# Shaping a minibinder against a transcriptional regulatory protein

The target is a transcriptional regulatory protein from Alphaproteobacteria.

Target sequence: MENNEPNLDAVFHALADPTRRAVLQALVKGEATVSDLAAPHDMGLPAFMKHLSVLEAAGLVKSDKVGRVRTCALDPATMIATERWFEEQRAFWQGRYAQLDDLVAALQGEKK

Starting minibinder: PSENERREMKVEEILAILKAFLKIFEGSPEMKEVVKNIRDAIDYIEELLKEPEKITREDVGKSKLLLFIIQIQIVDQLKEIAEKRKNQ

Modelled complex:
């Protein structure tokens, strides 16, 4: 069944935010509690939970509650299913590498 | 090549790209946060490669997600630096 394919629009939407990207990177190392994930971010817990909801709706994160503790992890099925998708985005980044030369020059100032 | 060898090769390819990014950006103070994220990604992948026969499809997917996130972070940070310099 192809119903397990990730929703690419939802995945792109989820990745468009620096808080959500940081959460995903932290979860690559392993699961973490909502409290631990929220701690580095300067926002209230309700605002942080909205970010988790977006990640869960995109299928990137799953959570499990045991008692009062909610633990989050990257969704294993989504990681497996998107392996091919991330590889196919290589052409996207090849086109952007020309822009990268210009951006690196801006980083180093306007000297020639 | 076997499935295990294919997964190891994919992970090694990602590692090489991340190390190239590190070399480009490690000397820039304005890129410090991105550089830290690149180093963390390299550490994760090097840990996987200590036991390459145990690398799963999930590990490959995580590695590719991590690379994609870092590419977004690089572009976003460089654009932010360029915008700041325009407004000064």
């Amino acid at each position: 069944m192809e119903n397990n394919e990730p929703n690419l629009d939802a995945v792109f939407h989820a990745l468009a935010d620096p808080t959500r990207r940081a959460v995903l990177q932290a979860l690559v190392k392993g699961e973490a509690t909502v409290s631990d994930l929220a701690a580095p971010h300067d926002m209230g817990l309700p605002a942080f939970m909205k970010h988790l909801s977006v990640l869960e709706a995109a299928g990137l994160v799953k959570s499990d509650k045991v008692g009062r503790v909610r633990t989050c992890a990257l969704d294993p099925a989504t990681m497996i299913a998107t392996e091919r998708w991330f590889e196919e985005q290589r052409a996207f980044w090849q086109g952007r590498y020309a822009q990268l030369d210009d951006l690196v020059a801006a980083l180093q100032g306007e000297k020639k | 090549p076997s499935e295990n060898e294919r997964r190891e090769m994919k992970v090694e390819e990602i590692l090489a790209i991340l190390k190239a990014f590190l070399k480009i950006f490690e000397g820039s103070p304005e890129m410090k946060e991105v550089v830290k994220n690149i180093r963390d990604a390299i550490d994760y992948i090097e840990e996987l490669l200590k036991e390459p026969e145990k690398i799963t499809r999930e590990d490959v997917g995580k590695s590719k997600l991590l690379l994609f996130i870092i590419q977004i972070q690089i572009v976003d940070q460089l654009k932010e630096i360029a915008e700041k310099r325009k407004n000064q």

All structures and binding changes here are computed predictions, unconfirmed by measurement.

## Binder helix 1 and the target's C-terminal stretch

Is Phe25Tyr, in the binder's first helix, a gain, a loss or a wash? A predicted gain. Phenylalanine rests against target Val104, whereas tyrosine, the same ring with a hydroxyl added, has no steady partner on the target. The contacts therefore do not explain the improvement. This candidate becomes the parent, the design on which further mutations are made and judged.

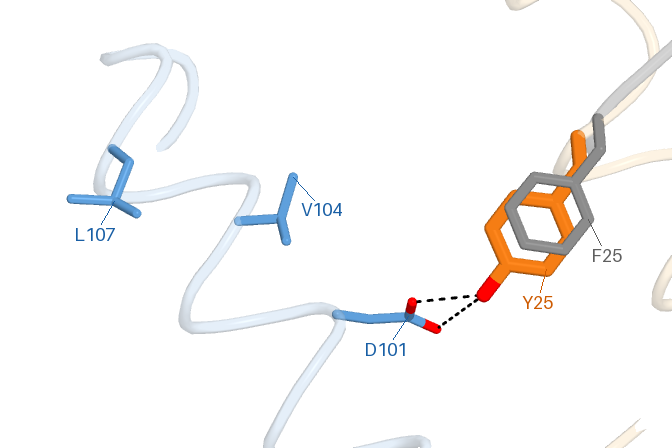
Phe25Tyr is shown with the old side chain in gray, the new one in orange, and target Asp101, Val104 and Leu107 in blue. Throughout, dashed lines are the polar contacts of just the one model drawn; the text goes by what most predictions agree on, which may be fewer bonds.

## Binder helix 3, from target Met79 to Leu107

If we introduce Phe68Lys, Val75Tyr and Arg85Tyr in helix 3, should the binder improve? No, expect a decline. Binder Phe68 sits among target Leu15, Trp85, Phe86 and Trp93, and lysine keeps only Phe86. Binder Tyr75 retains target Leu100 but loses Trp93 and Tyr97, while position 85 trades a glancing contact with target Gln108 for packing against Leu107. A charge in an aromatic patch is a plausible cost, though no mutation is tested alone. The parent stays.

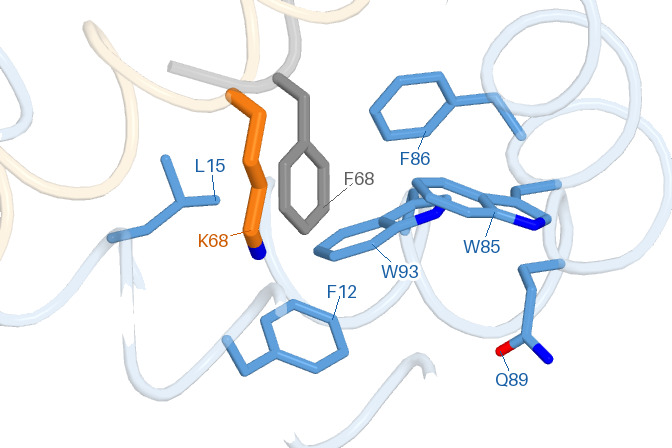
Phe68Lys is shown among target Phe12, Leu15, Trp85, Phe86, Gln89 and Trp93.

Which way does Gly61Ser, earlier in helix 3, shift affinity? Sharply downward, the prediction says. Glycine only grazes target Met79. Serine presses against it and hydrogen-bonds to its backbone and to target Glu83, but binder Val60 loses Glu83 and binder Lys62 loses Met79. The helix may lie so close here that even a small side chain displaces its neighbors. Glycine is kept.

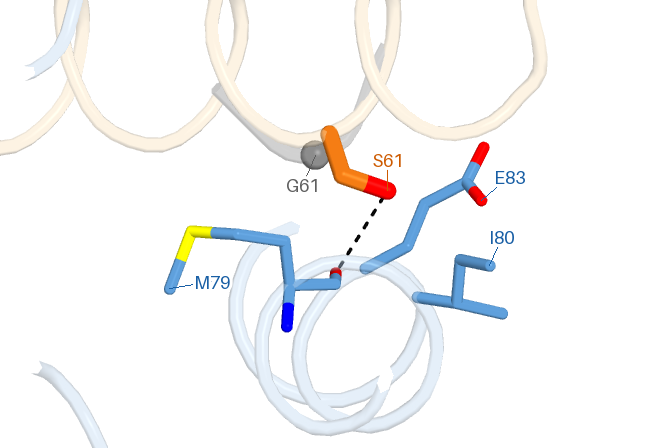
Gly61Ser is shown beside target Met79, Ile80 and Glu83.

Is binding up, down or flat after Gln71Ser, midway along helix 3? Far down in the model. Glutamine lies against the ring of target Tyr97, and the shorter serine replaces that packing with a hydrogen bond. The new bond apparently cannot make up for glutamine's reach and surface, and Gln71 stays.

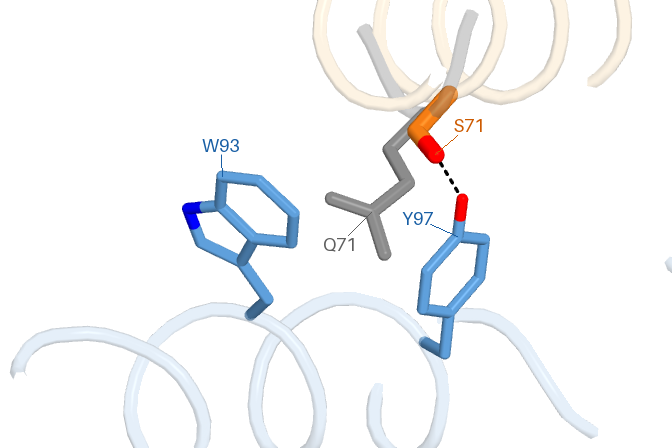
Gln71Ser is shown with target Trp93 and Tyr97.

Do Glu13Trp in helix 1 and Val60His and Gln71Val in helix 3 make a gain, a loss or a wash? A large predicted loss. In the parent, Glu13 has no steady target contact, Val60 touches target Glu83 and Gln71 meets target Tyr97. The candidate cannot be placed reliably on the target, so its contacts are unknown. Shortening residue 71 again is a reasonable suspect, but the other mutations may contribute. None is kept.

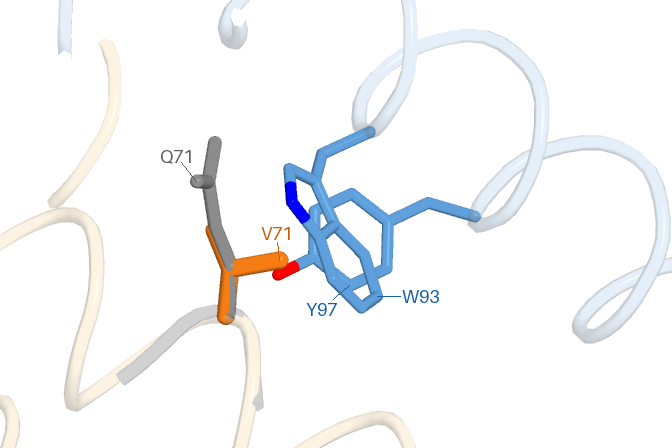
Gln71Val is laid onto the parent's pose beside target Trp93 and Tyr97.

Should we expect Gln71Asp alone to improve the binder? No, expect a steep decline. Where glutamine leans on target Tyr97, the aspartate candidate has no dependable bound structure. Like serine, aspartate is shorter than glutamine, and it also brings a charge that may be costly beside aromatic rings. The parent is unchanged.

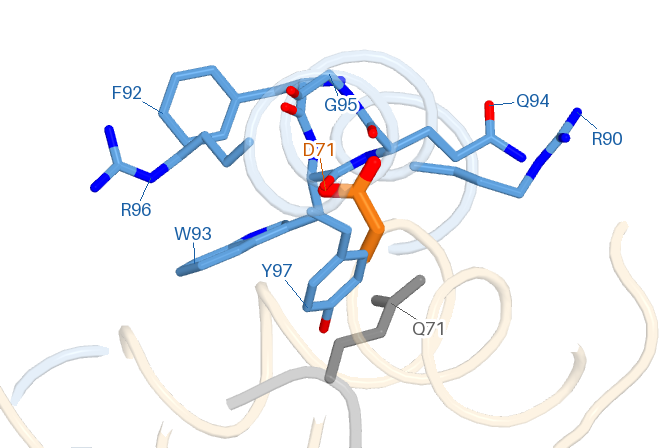
Gln71Asp is laid onto the parent's pose near target Arg90, Trp93, Gln94 and Tyr97.

## Around target Val28, Leu74 and Met79

In which direction do Arg57Tyr, Leu66Thr and Gln71Val, all in helix 3, move affinity? It is predicted to drop greatly. The parent's Arg57 contacts target Ile80, its Leu66 covers target Gln25 and Val28, and its Gln71 meets target Tyr97. The candidate's placement is uncertain. Threonine and valine are shorter than the residues they replace and branch near the backbone, so they could weaken both packing and helix. All are dropped.

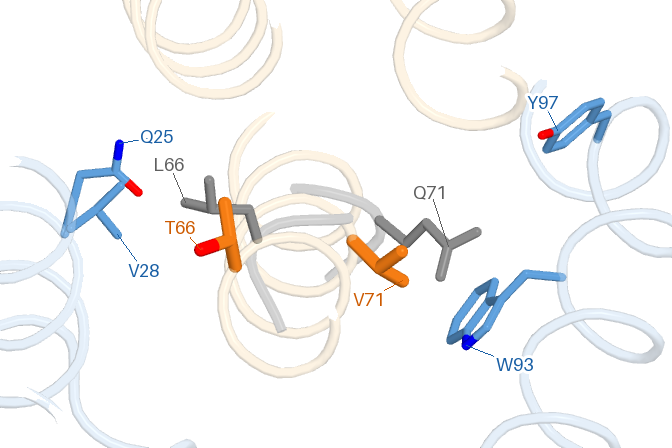
Gln71Val and Leu66Thr are shown with target Gln25, Val28, Trp93 and Tyr97.

Up, down or flat: where does binding go with Lys62Ile, Leu65Trp and Leu78Met in helix 3? Far down, by prediction. Binder Lys62 and Leu65 share target Leu74 and Met79, with Leu65 also reaching target Phe86, while binder Leu78 meets target Leu100. No trustworthy complex emerges for the candidate. Tryptophan may be too bulky for leucine's space, although the mutations cannot be judged separately. The parent stands.

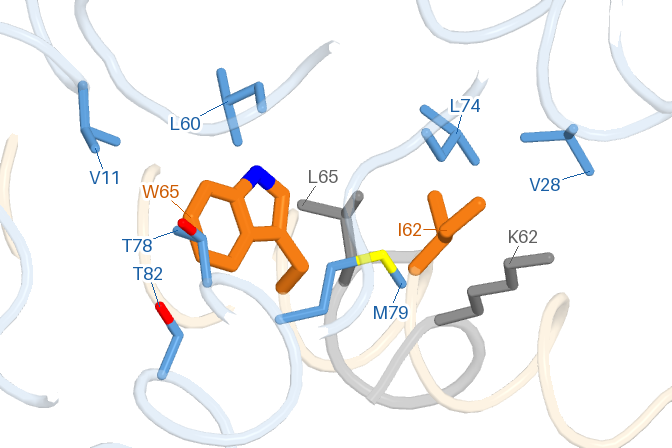
Leu65Trp and Lys62Ile are shown near target Val28, Leu60, Leu74 and Met79.

Are Glu58Tyr, Lys62Phe and Phe68Asp, along the same helix, a gain, a loss or a wash? A heavy computed loss. In the parent, Glu58 touches target Pro76, Lys62 lies on target Leu74 and Met79, and Phe68 fills the patch around target Phe86 and Trp93. The new contacts cannot be read with confidence. As with lysine, a charge at position 68 may be the trouble, but that remains an inference. Nothing carries forward.

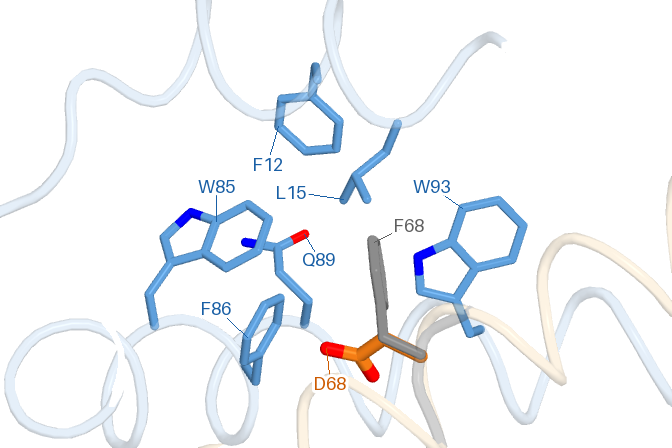
Phe68Asp is laid onto the parent's pose among target Leu15, Trp85, Phe86 and Trp93.

If we make Ile70Val in helix 3, should binding improve? No, expect no meaningful change. Neither side chain holds a steady target contact, which probably explains why trimming a carbon matters little. Small shifts appear elsewhere: binder Ile69 gains contact with target Gln25, while binder Asn37 loses its backbone hydrogen bond to it. The parent keeps Ile70.

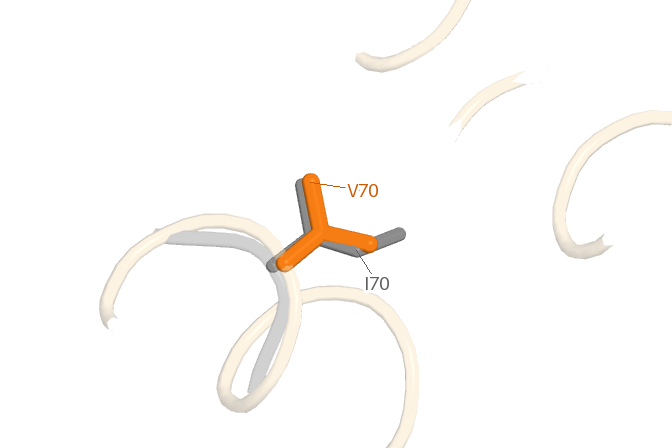
Ile70Val is shown with no target residue close enough to draw.

Which way does affinity move with Asn37Glu and Tyr44Phe in helix 2 and Leu66Lys in helix 3? Steeply downward in the model. Binder Asn37 touches target Gln25 and makes a backbone hydrogen bond with it, binder Tyr44 rests on target Val28, and binder Leu66 spans both. The candidate finds no convincing position. New charges may suit this partly nonpolar surface poorly, though no single mutation can be blamed. The set is discarded.

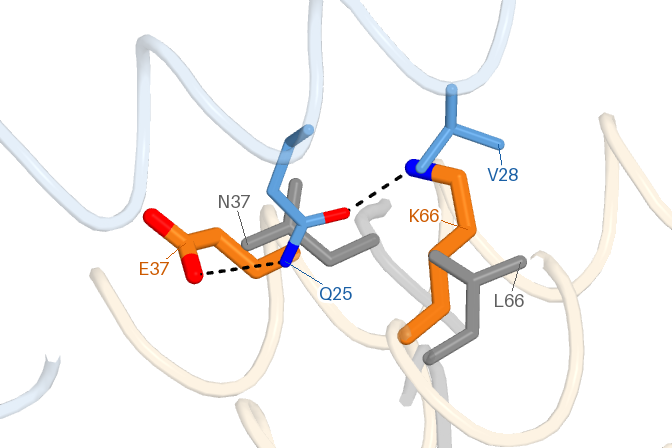
Leu66Lys and Asn37Glu are shown with target Gln25 and Val28.

Is binding up, down or flat after Leu65Ile in helix 3? Far down, as computed. Isoleucine keeps leucine's contacts with target Leu74 and Met79 but misses Phe86. Binder Ile14 and Leu67 pick up that ring, while binder Val60 and Lys64 lose their packing against target Glu83. Since the side chains are equal in size, the site seems sensitive to where they branch. Leucine stays.

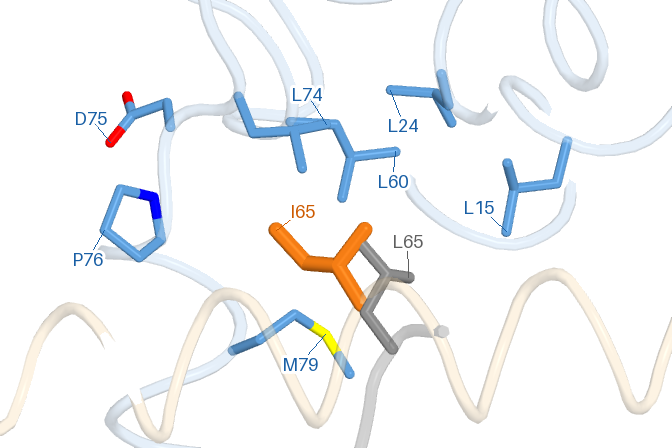
Leu65Ile is shown among target Leu15, Leu24, Leu60, Leu74 and Met79.

## Binder helix 3 and its flanking helices

Do Tyr44Phe in helix 2, with Gln71Asp and Val75Ala in helix 3, amount to a gain, a loss or a wash? A large predicted loss. The parent's Tyr44 meets target Val28, its Gln71 meets target Tyr97, and its Val75 nestles among target Trp93, Tyr97 and Leu100. The candidate has no reliable placement. Gln71Asp does similar damage alone and could account for this, leaving the other mutations' effects unknown. The parent remains.

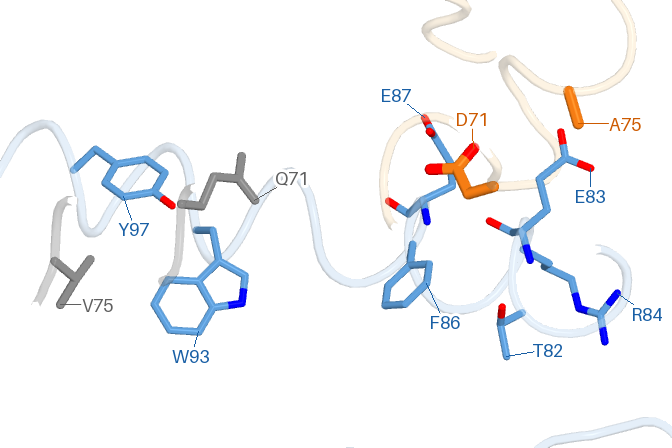
Gln71Asp and Val75Ala are laid onto the parent's pose with target Phe86, Trp93 and Tyr97.

Should Val60Leu, Ile70Trp and Gln73Arg in helix 3 improve the binder? No, expect a severe decline. Binder Val60 contacts target Glu83, binder Ile70 has no steady partner, and binder Gln73 only brushes target Arg21 and Gln25. The candidate's bound arrangement is unresolved, so contacts offer no explanation. Added bulk, or repulsion between the new arginine and target Arg21, is a possibility. None is retained.

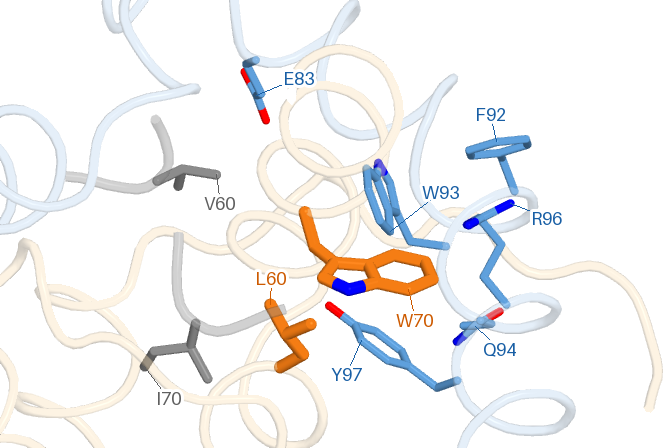
Ile70Trp and Val60Leu are laid onto the parent's pose near target Glu83, Trp93 and Tyr97.

In which direction do Val11Ile and Tyr25Phe in helix 1, plus Lys64Ala in helix 3, shift affinity? Neither; predicted affinity is about the same. Binder position 11 still has no steady target contact, and the restored Phe25 regains target Val104. Binder Ala64 keeps target Phe86 but gives up lysine's packing against Glu83 and salt bridge to Glu87. A new salt bridge from binder Arg57 to target Glu83 may compensate. The parent, with Tyr25, is kept.

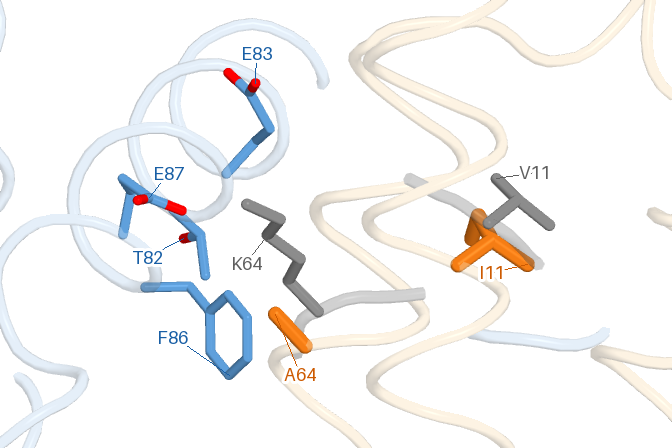
Lys64Ala and Val11Ile are shown with target Thr82, Glu83, Phe86 and Glu87.

Up, down or flat: how does binding fare with Glu58Asp, Gly61Ser and Ala82Glu in helix 3? Far down, the model says. The shorter Asp58 loosens the binder's hold on target Pro76, and position 82 has no steady partner either way. Binder Ser61 again presses on target Met79 and hydrogen-bonds to Glu83, which loses binder Val60 and its salt bridge with binder Lys10. Given its effect alone, Gly61Ser is the likeliest cause. These mutations are set aside.

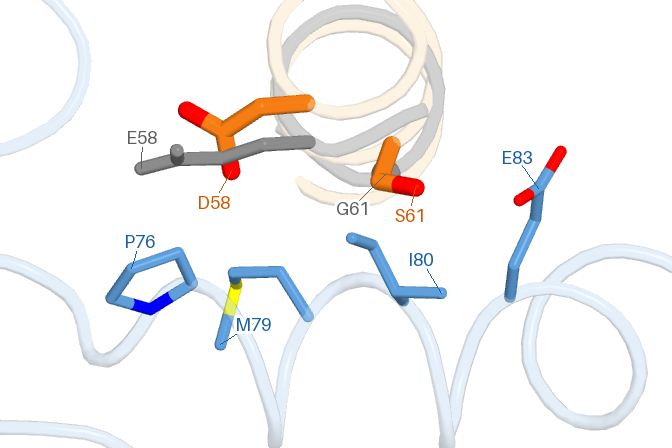
Glu58Asp and Gly61Ser are shown beside target Pro76, Met79, Ile80 and Glu83.

Is Ile69Val in helix 3 a gain, a loss or a wash? A large computed loss. Valine touches target Arg21 and Leu24 just as isoleucine does, so its own partners do not explain the drop. However, binder Val60, Lys62 and Leu65 lose target Glu83, Met79 and Phe86, respectively. The longer isoleucine may help seat the helix, and it is kept.

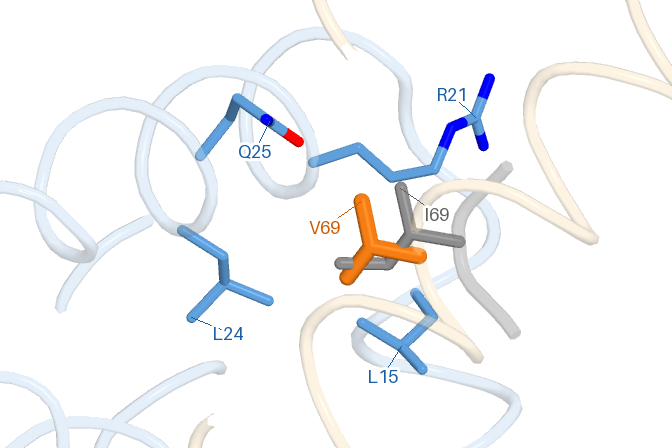
Ile69Val is shown with target Leu15, Arg21, Leu24 and Gln25.

If we introduce Glu58Phe, Phe68Leu and Ile74Val in helix 3, should the binder improve? Yes, a large improvement is expected. Where glutamate meets only target Pro76, binder Phe58 also covers target Leu74 and Met79, a nonpolar surface suited to its ring. Binder Leu68 keeps target Phe86 and exchanges Leu15, Trp85 and Trp93 for Gln89 and Arg90. Binder position 74, previously without a steady partner, now touches target Tyr97, and binder Tyr25 both packs against and hydrogen-bonds to that residue. The helix may settle into a better fit, but the credit belongs to the mutations together. All three are kept.

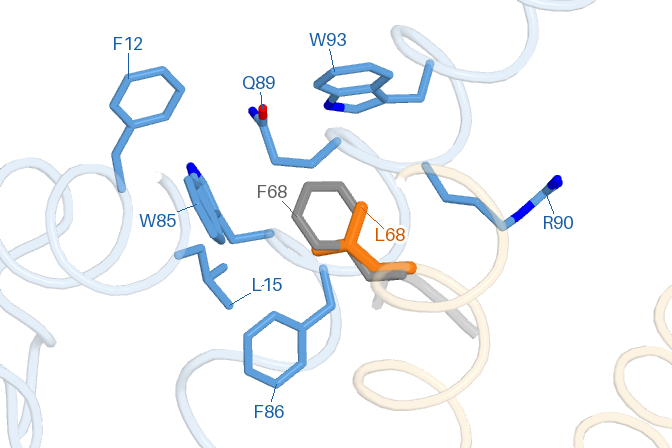
Phe68Leu is shown among target Leu15, Trp85, Phe86, Gln89, Arg90 and Trp93.

## The whole interface

The best design carries Phe25Tyr, Glu58Phe, Phe68Leu and Ile74Val. Its interface is modelled with confidence, and it is predicted to bind far better than the starting design.

Its sequence: PSENERREMKVEEILAILKAFLKIYEGSPEMKEVVKNIRDAIDYIEELLKEPEKITRFDVGKSKLLLLIIQIQVVDQLKEIAEKRKNQ

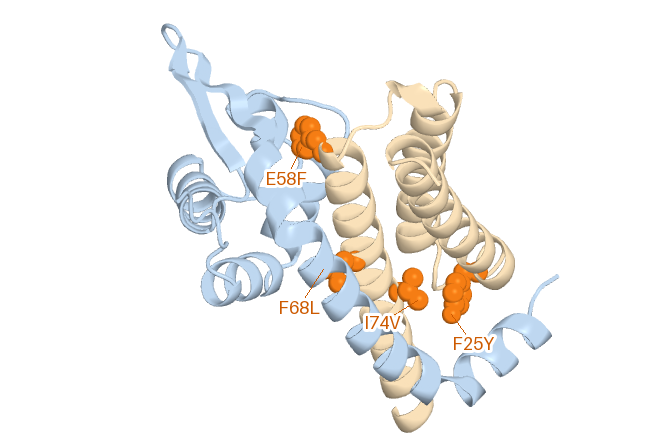
The whole complex is shown with the target in pale blue, the binder in pale orange and the side chains that differ from the start as orange spheres.

The predictions favor a closely fitted, largely nonpolar face on binder helix 3. Near target Leu74, Pro76 and Met79, that means glycine at 61 and leucine at 65, with phenylalanine at 58 in the best combination. Binder Leu66 and Ile69 cover target Leu24, Gln25 and Val28, and position 68 appears to need a hydrophobic side chain against target Phe86, though not necessarily a ring.

Farther along, they favor long, neutral Gln71, which in the best design hydrogen-bonds to target Arg90 and Gln94 and lies against Trp93. Binder Tyr25, Val74, Val75 and Leu78 surround target Tyr97. Salt bridges flank this core, from binder Asp76 to target Arg21 and from binder Lys64 to target Glu83 and Glu87, although Lys64 seems replaceable in at least one combination.

The predictions argue most directly against serine at 61, isoleucine at 65, valine at 69 and shorter residues at 71. Charges at 66 or 68 also look unfavorable, on the evidence of combined mutations only. On this target, they favor side chains of fitting length and shape over extra hydrogen bonds that cost packing.